The target is the transcription elongation factor GreA/GreB C-terminal domain-containing protein from the Parcubacteria group.

Target sequence: MSDSLYFTRSGLTKIREDIEKLEKRLQDLQSQTAIVAEVGGDQWHDNSAYESLVIDIRGVDRRLAELHRILNAAKLVEPPTNVDKVTIGTKVKIICDGEVAMWEIVGFGESEPDLNFIAYNTPLAAIIMGRCKGEIVKGKIAGCPVTIEVLEIARAFS

Starting minibinder: MRRRGRRERRREREARRAFRRAVRRAARSRDLRRIARKAHIKGLAAGLDLEDQARILRDVLREEGFSPEEVERAAELLLRAWLGDEEYEEYVRQ

Predicted starting complex, target first:
Amino acid sequence: MSDSLYFTRSGLTKIREDIEKLEKRLQDLQSQTAIVAEVGGDQWHDNSAYESLVIDIRGVDRRLAELHRILNAAKLVEPPTNVDKVTIGTKVKIICDGEVAMWEIVGFGESEPDLNFIAYNTPLAAIIMGRCKGEIVKGKIAGCPVTIEVLEIARAFS
Amino acid sequence: MRRRGRRERRREREARRAFRRAVRRAARSRDLRRIARKAHIKGLAAGLDLEDQARILRDVLREEGFSPEEVERAAELLLRAWLGDEEYEEYVRQ
Repeated sequence: MSDSLYFTRSGLTKIREDIEKLEKRLQDLQSQTAIVAEVGGDQWHDNSAYESLVIDIRGVDRRLAELHRILNAAKLVEPPTNVDKVTIGTKVKIICDGEVAMWEIVGFGESEPDLNFIAYNTPLAAIIMGRCKGEIVKGKIAGCPVTIEVLEIARAFS
Repeated sequence: MRRRGRRERRREREARRAFRRAVRRAARSRDLRRIARKAHIKGLAAGLDLEDQARILRDVLREEGFSPEEVERAAELLLRAWLGDEEYEEYVRQ
């Protein structure tokens, strides 16, 4: 991926909410660590609770750093004014290897296969981004060649 | 998760069965990349969340005699096909 990550307004709201949740989780873990440190002022207390908290804190810290890096690269995209090309905010009907599927192309971080959302920068979406109705496009999925035909493009908003 | 009706639960069971059959058929090739590609393409139509797809893929390949390493590589290929490499790396850290 290049230097920018393209987000819908909904995607930006979600990543900010995720950050808030993790910040609260971090504060909670840090407060628990302080309590464990006060109680275990000697060696007879079990260190497994403390070690578990340290692991959890490191995980939350790492995830927060990643989310902030993502947000720092984020650019907001607005819904499209037309649907002549596959873009973020369009619903696309494709056929690939005899399977027909309809997908909404969403912004970074918004992929949800059970809701038929696929982010623009995922391998499948990247193959068809910018293509028009009727185009047949070749690409690779899992290292294997695929041929995809764009059957229909419509507005995602109903 | 939200409460689901009888028709939605039936549709999900049918989707899981169809996905499972497609993966088992693809497994005959013994080619991990081809299996992951076929699973991804079928998953596009299935409406199953990604963890269900990965779990079913792993289960089928274990049943079909793939080694633990092969099972995890195929699951990795499927997940990378859905997420892209950058998001996959973050996904596995969780």

All structures and binding effects described here come from computation, not measurement.

## Design 1: G84M

Binder Gly84 sits in the loop between helices 4 and 5, just grazing target Pro123. Predicted binding strength for G84M is far lower than for the starting design, which remains the baseline. The variant cannot be placed on the target with confidence, so its contacts are unknown. Perhaps the loop needs glycine's small size or backbone freedom.

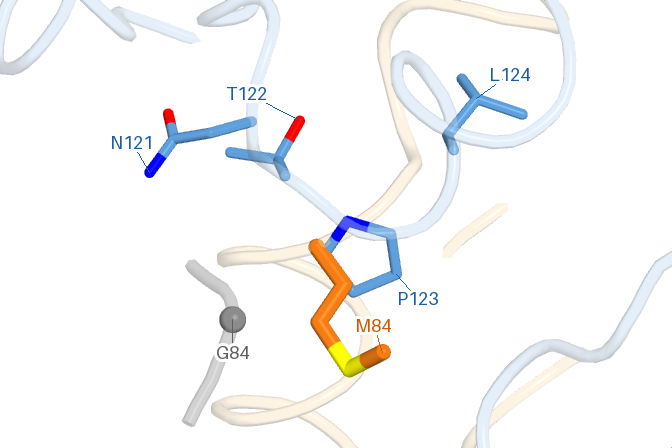
G84M overlaid on the earlier pose near target Asn121, Thr122, Pro123 and Leu124, with the old side chain gray, the new one orange and target residues blue. In every panel, a dashed line is a polar contact in that particular model; the discussion ignores those that don't recur across predictions.

## Design 2: H40F

His40, on binder helix 2, rests against target Ile141. In a word, the prediction for H40F is better, and by a wide margin. Phe40 keeps that contact and also reaches target Leu124, although binder Glu87 leaves target Phe108. A fully nonpolar ring probably suits these two aliphatic side chains better than a polar imidazole does. This becomes the baseline.

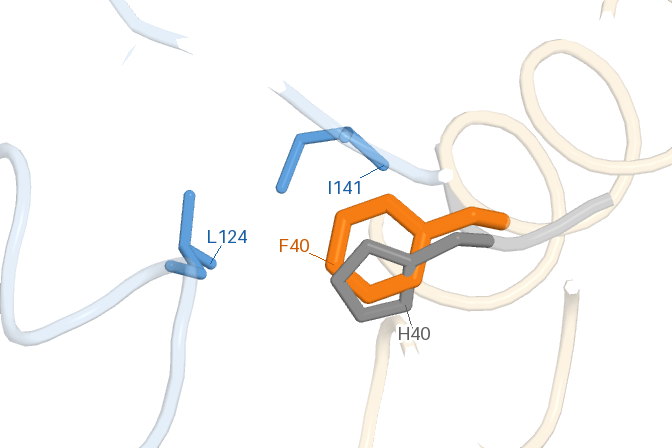
H40F beside target Leu124 and Ile141.

## Design 3: K38R+D49K+E87Q

Binder Lys38, on helix 2, forms a salt bridge with target Asp97. The binder's loop residue Asp49 lies against the similarly charged target Asp114, and its Glu87, on helix 5, has no stable partner. With K38R+D49K+E87Q, the modelled interaction is reinforced, and all three mutations carry forward.

Arg38 keeps the salt bridge, and Lys49 touches target Asp114 without the charge conflict. Gln87 hydrogen-bonds to the target backbone at Gly109, Glu110 and Ser111, and to the Ser111 side chain. Binder Arg34, Leu50 and Leu83 also pick up target Cys144, Asp114 and Pro113, respectively. Both reduced repulsion and new hydrogen bonds could help, but this design cannot separate them.

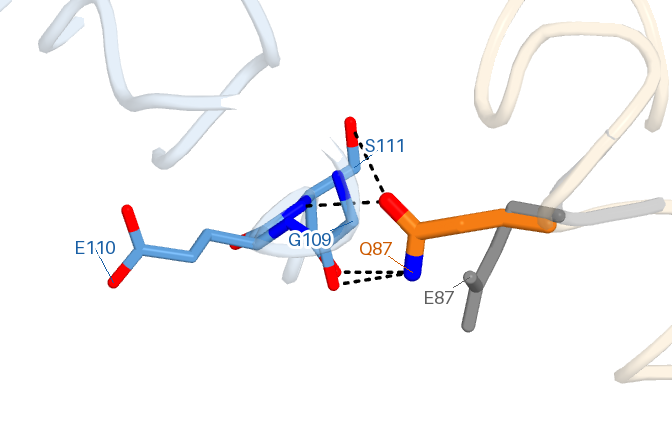
E87Q with target Gly109, Glu110 and Ser111, the old binder overlaid on the new pose.

## Design 4: R34M+R37Y+E86I

On binder helix 2, Arg34 touches target Cys144, while Arg37 pairs with target Asp97, lies against Cys144 and Val146, and hydrogen-bonds to the Pro145 backbone. Binder Glu86, on helix 5, bridges to target Arg63 and touches Phe108, close to Glu66. Carrying R34M+R37Y+E86I, the binder is predicted to bind less readily, so the baseline stands.

Met34 only brushes the target. Tyr37 hydrogen-bonds to target Asp97 and covers Ile141, Cys144 and Val146, but Ile86 finds no lasting contact. Lost salt bridges are a plausible cause, though no single mutation can yet be blamed.

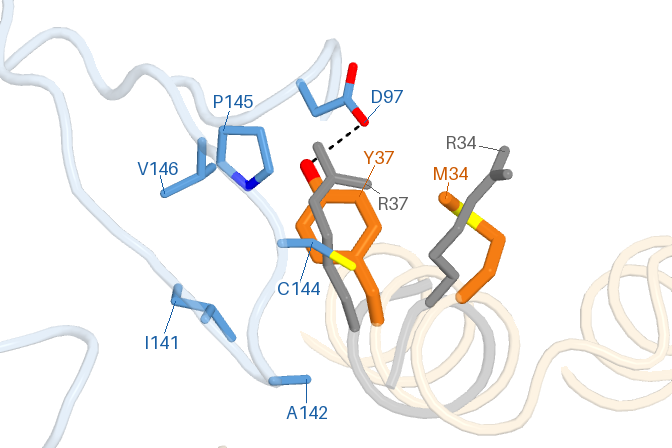
R37Y and R34M near target Asp97, Ile141, Cys144 and Val146.

## Design 5: K49Y+G84T+E90Y

Binder Lys49 touches target Asp114, and binder Gly84 skims target Thr122 and Pro123. Glu90, on binder helix 5, pairs with target Arg63 near Asp18. K49Y+G84T+E90Y renders the binder far less sticky in the prediction and is dropped.

Tyr49 stays on target Asp114, Thr84 presses against target Asn121 and Thr122, and Tyr90 hardly reaches target Arg63. Binder Leu50 and Leu83 lose their contacts too. The cost may come from the missing salt bridge, an altered loop at position 84, or both.

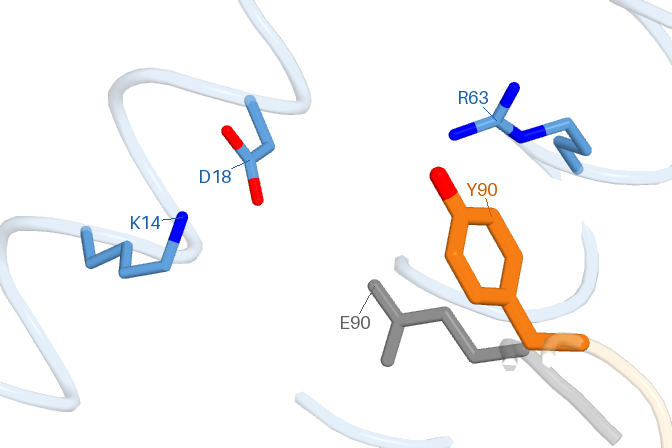
E90Y with target Lys14, Asp18 and Arg63.

## Design 6: R34E

This mutation reverses the charge of binder Arg34, which lies against target Cys144. The computed consequence for complex formation is a gain, and R34E joins the baseline. Glu34 only grazes that cysteine, and binder Arg37 loses its hydrogen bond to the target Pro145 backbone. The contacts do not explain the improvement.

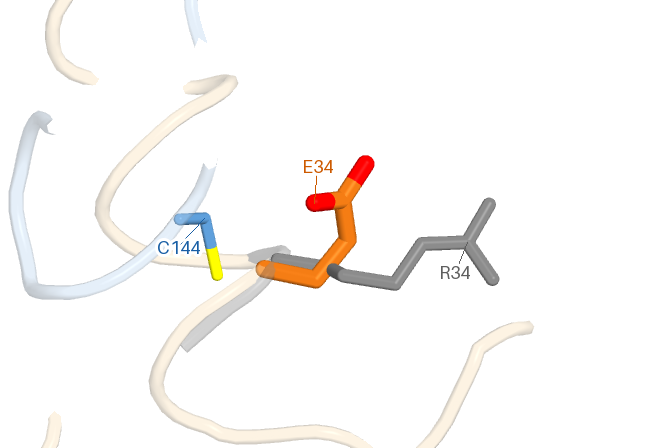
R34E beside target Cys144.

## Design 7: E86I

Binder Glu86, salt-bridged to target Arg63 and resting on Phe108, now changes alone. Predicted binding strength for E86I is far lower than for the baseline, which is kept. Ile86 has no steady partner, and contacts from binder Arg37, Leu50 and Leu83 also disappear. The glutamate probably anchors helix 5, despite the nearby target Glu66. Its loss may well have contributed in design 4.

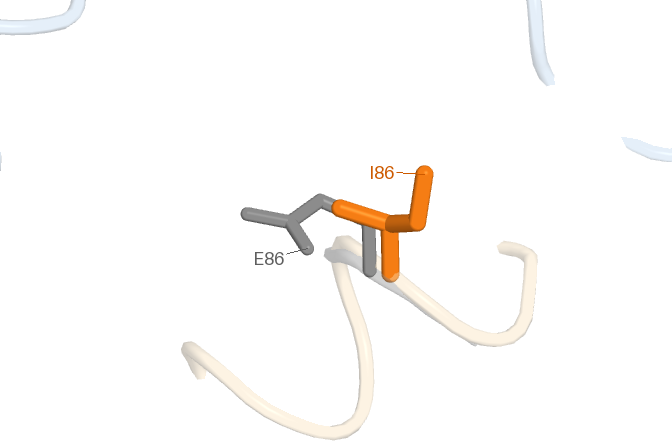
E86I with the old binder overlaid on the new pose and no target residue near enough to draw.

## Design 8: K49P+A81G+W82L

Binder Lys49 contacts target Asp114. On binder helix 4, Ala81 lightly touches target Thr122, Pro123 and Ile141, while Trp82 nestles against target Trp103, Pro113 and Ile118. Summed up briefly, the prediction for K49P+A81G+W82L is much worse, and none of the three is kept.

Leu82 retains only target Pro113, Pro49 and Gly81 make glancing contacts, and binder Leu44 loses its backbone hydrogen bond to target Trp103. Removing the broad indole is a likely cause, but proline restricts a loop and glycine tends to destabilize a helix, so all three remain suspects.

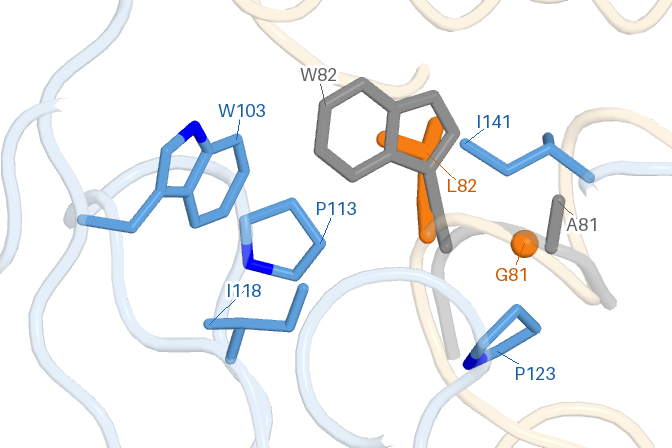
W82L and A81G with target Trp103, Pro113, Ile118, Pro123 and Ile141.

## Design 9: F40A+K42R+K49R

Binder Phe40 covers target Leu124 and Ile141, its helix 2 neighbour Lys42 pairs with target Glu99, and binder Lys49 touches target Asp114. With F40A+K42R+K49R, the modelled interaction is severely undermined, and the baseline holds.

Arg42 preserves its salt bridge and Arg49 gains one, but Ala40 scarcely reaches target Ile141, and binder Gln87 loses some hydrogen bonds. The likeliest reading is that an extra ion pair cannot repay the lost hydrophobic packing, although the arginines are not tested separately.

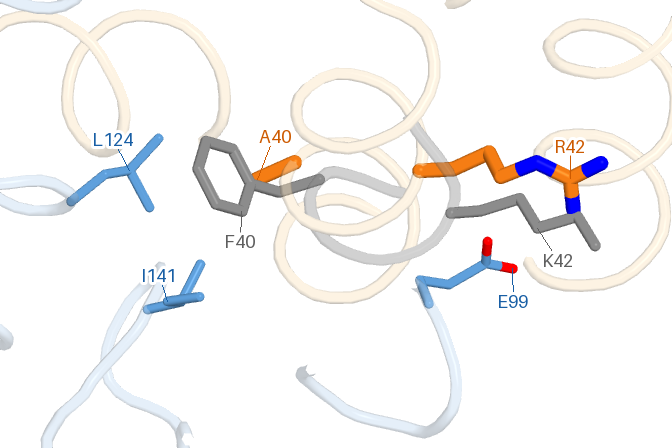
F40A and K42R with target Glu99, Leu124 and Ile141.

## Design 10: R37Y

In the current baseline, binder Arg37 lies across target Ile141, Cys144 and Val146. With R37Y, the binder is expected to bind about as before, and the baseline keeps arginine. Tyr37 covers the same three residues and hydrogen-bonds to target Asp97, which also pairs with binder Arg38. The ring seems to substitute for arginine's aliphatic stem, with no net benefit from the added polar contacts.

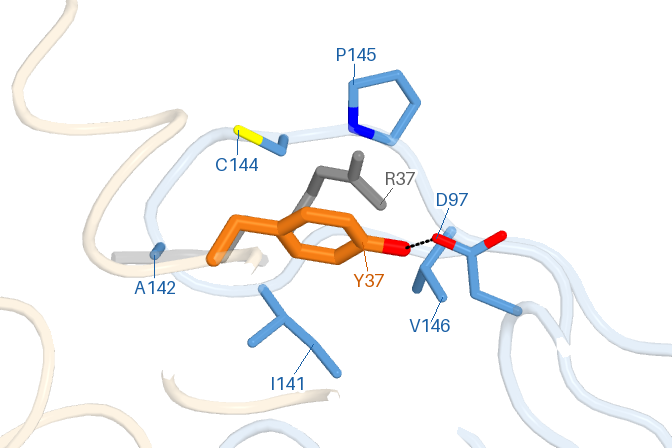
R37Y among target Asp97, Ile141, Cys144 and Val146.

## Design 11: Q87E

Binder Gln87 hydrogen-bonds to the target loop from Gly109 to Ser111, and this mutation restores the starting glutamate. Q87E makes the binder less sticky in the model, so glutamine stays. Glu87 holds no stable contact, and binder Leu50 and Leu83 disengage as well.

The two side chains are nearly the same shape, but the amide can donate hydrogen bonds to backbone carbonyls, whereas the carboxylate cannot and may be repelled by target Glu110. This suggests that E87Q supplied at least part of the gain in design 3.

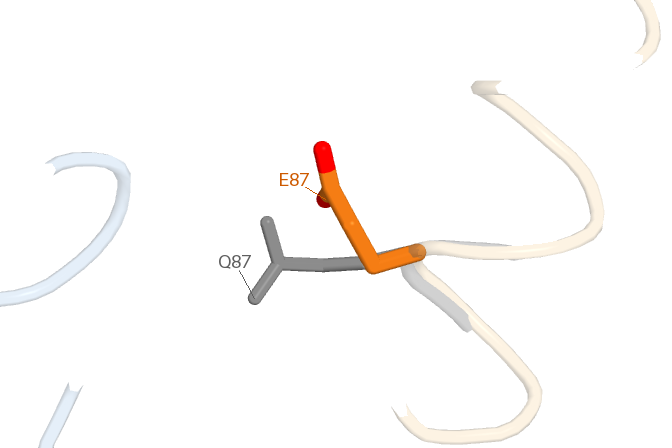
Q87E with the old binder overlaid on the new pose and no target residue within drawing range.

## Design 12: A81Y

Binder Ala81 makes only light contact with target Thr122, Pro123 and Ile141. The predicted consequence of A81Y for complex formation is a large loss, and alanine is retained. Tyr81 does settle against target Ile141 and Ala142, but binder Arg37 leaves target Val146, binder Ile41 leaves target Glu99, and binder Gln87 loses a hydrogen bond to target Ser111. The bulky ring may win its own contacts by nudging the rest of the interface out of place.

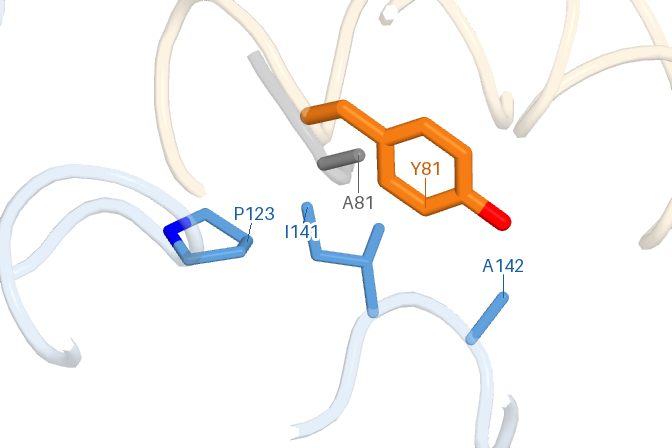
A81Y with target Pro123, Ile141 and Ala142.

## Design 13: R37V

Here a short, branched side chain replaces binder Arg37 over target Ile141, Cys144 and Val146. Computed binding strength for R37V seems level with the baseline, which is unchanged. Val37 still reaches the first two, and binder Arg38 gains a salt bridge to target Asp97. Since arginine, tyrosine and valine fare alike, modest nonpolar contact appears sufficient here.

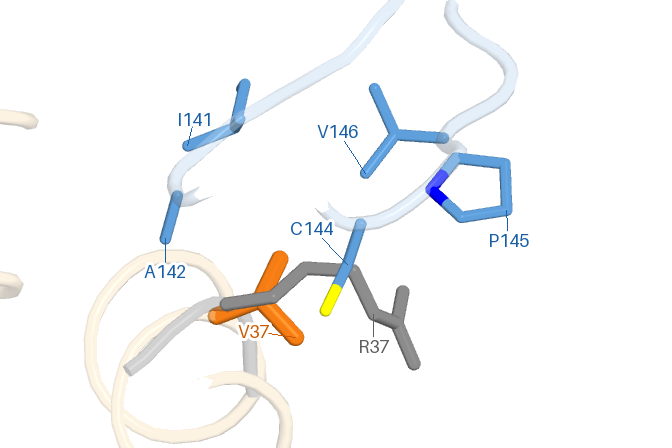
R37V near target Ile141, Cys144 and Val146.

## Design 14: G84T

Binder Gly84, which just brushes target Thr122, now becomes threonine with no accompanying mutation. The short verdict on G84T is far worse predicted binding, so glycine stays. Thr84 makes only faint contact with target Asn121 and Thr122, while nearby binder Leu83 loses target Pro113 and binder Gln87 loses its hydrogen bond to target Gly109. Together with G84M, this suggests that the loop depends on a conformation or close approach that a side chain disturbs.

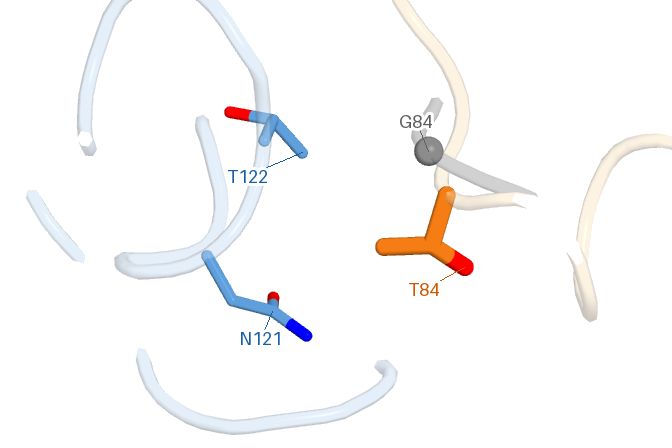
G84T beside target Asn121 and Thr122.

## Design 15: F40V

This mutation keeps binder position 40 hydrophobic but shrinks the side chain facing target Leu124 and Ile141. With F40V, the predicted interaction is greatly weakened, and phenylalanine remains. Val40 still touches both residues, yet binder Leu44 loses its backbone hydrogen bond to target Trp103, and binder Trp82 comes off that same tryptophan. Phenylalanine's size and shape probably help seat the surrounding interface, which hydrophobicity alone does not ensure.

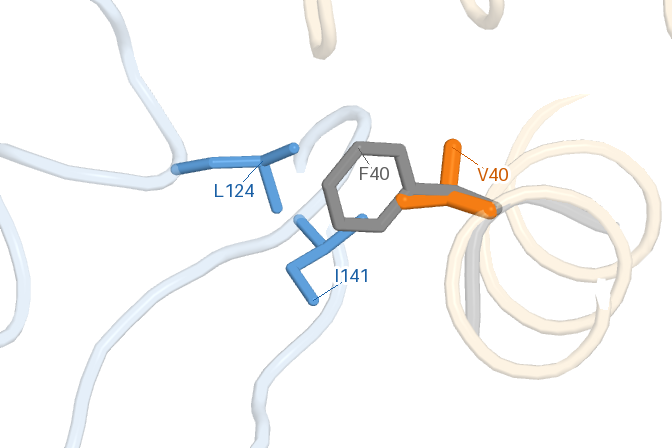
F40V with target Leu124 and Ile141.

## The final design and what the target wants

The best binder is design 6, which carries R34E+K38R+H40F+D49K+E87Q. It is predicted to bind far better than the start, with a confidently modelled interface.

Final sequence: MRRRGRRERRREREARRAFRRAVRRAARSRDLREIARRAFIKGLAAGLKLEDQARILRDVLREEGFSPEEVERAAELLLRAWLGDEQYEEYVRQ

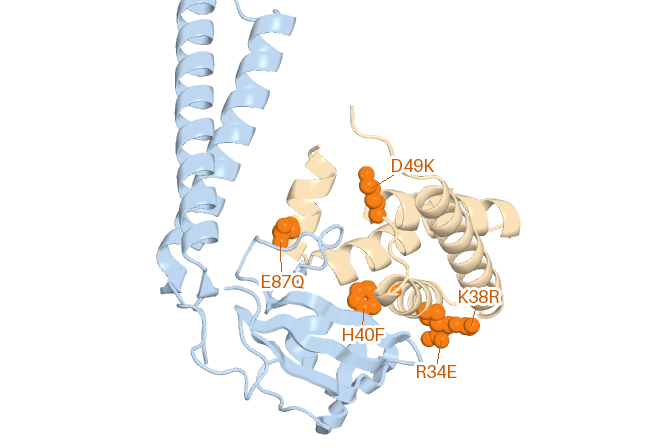
The final complex, with the target pale blue, the binder pale orange and side chains that differ from the start as orange spheres.

The predictions favor a large nonpolar ring at binder position 40, against target Leu124 and Ile141, where histidine and valine both do much worse than phenylalanine. Binder Leu44 and Trp82 extend this hydrophobic core onto target Trp103, though Leu44 is never varied and Trp82 only in combination.

Around that core, they favor specific polar partners on binder helix 5: glutamate at 86 for target Arg63, and glutamine at 87 for the target's Gly109 to Ser111 loop. Binder lysines at 42 and 49 face target Glu99 and Asp114, which is sensible chemistry, but their individual value is untested. Binder position 37 accepts arginine, tyrosine or valine, and position 34 prefers glutamate to arginine for reasons the contacts do not reveal.

They also favor staying small near target Thr122 and Pro123, with alanine at binder position 81 and glycine at 84. The changes to avoid are adding bulk at those two sites, shrinking Phe40, trading Glu86 for a hydrophobe and putting a negative charge at 87.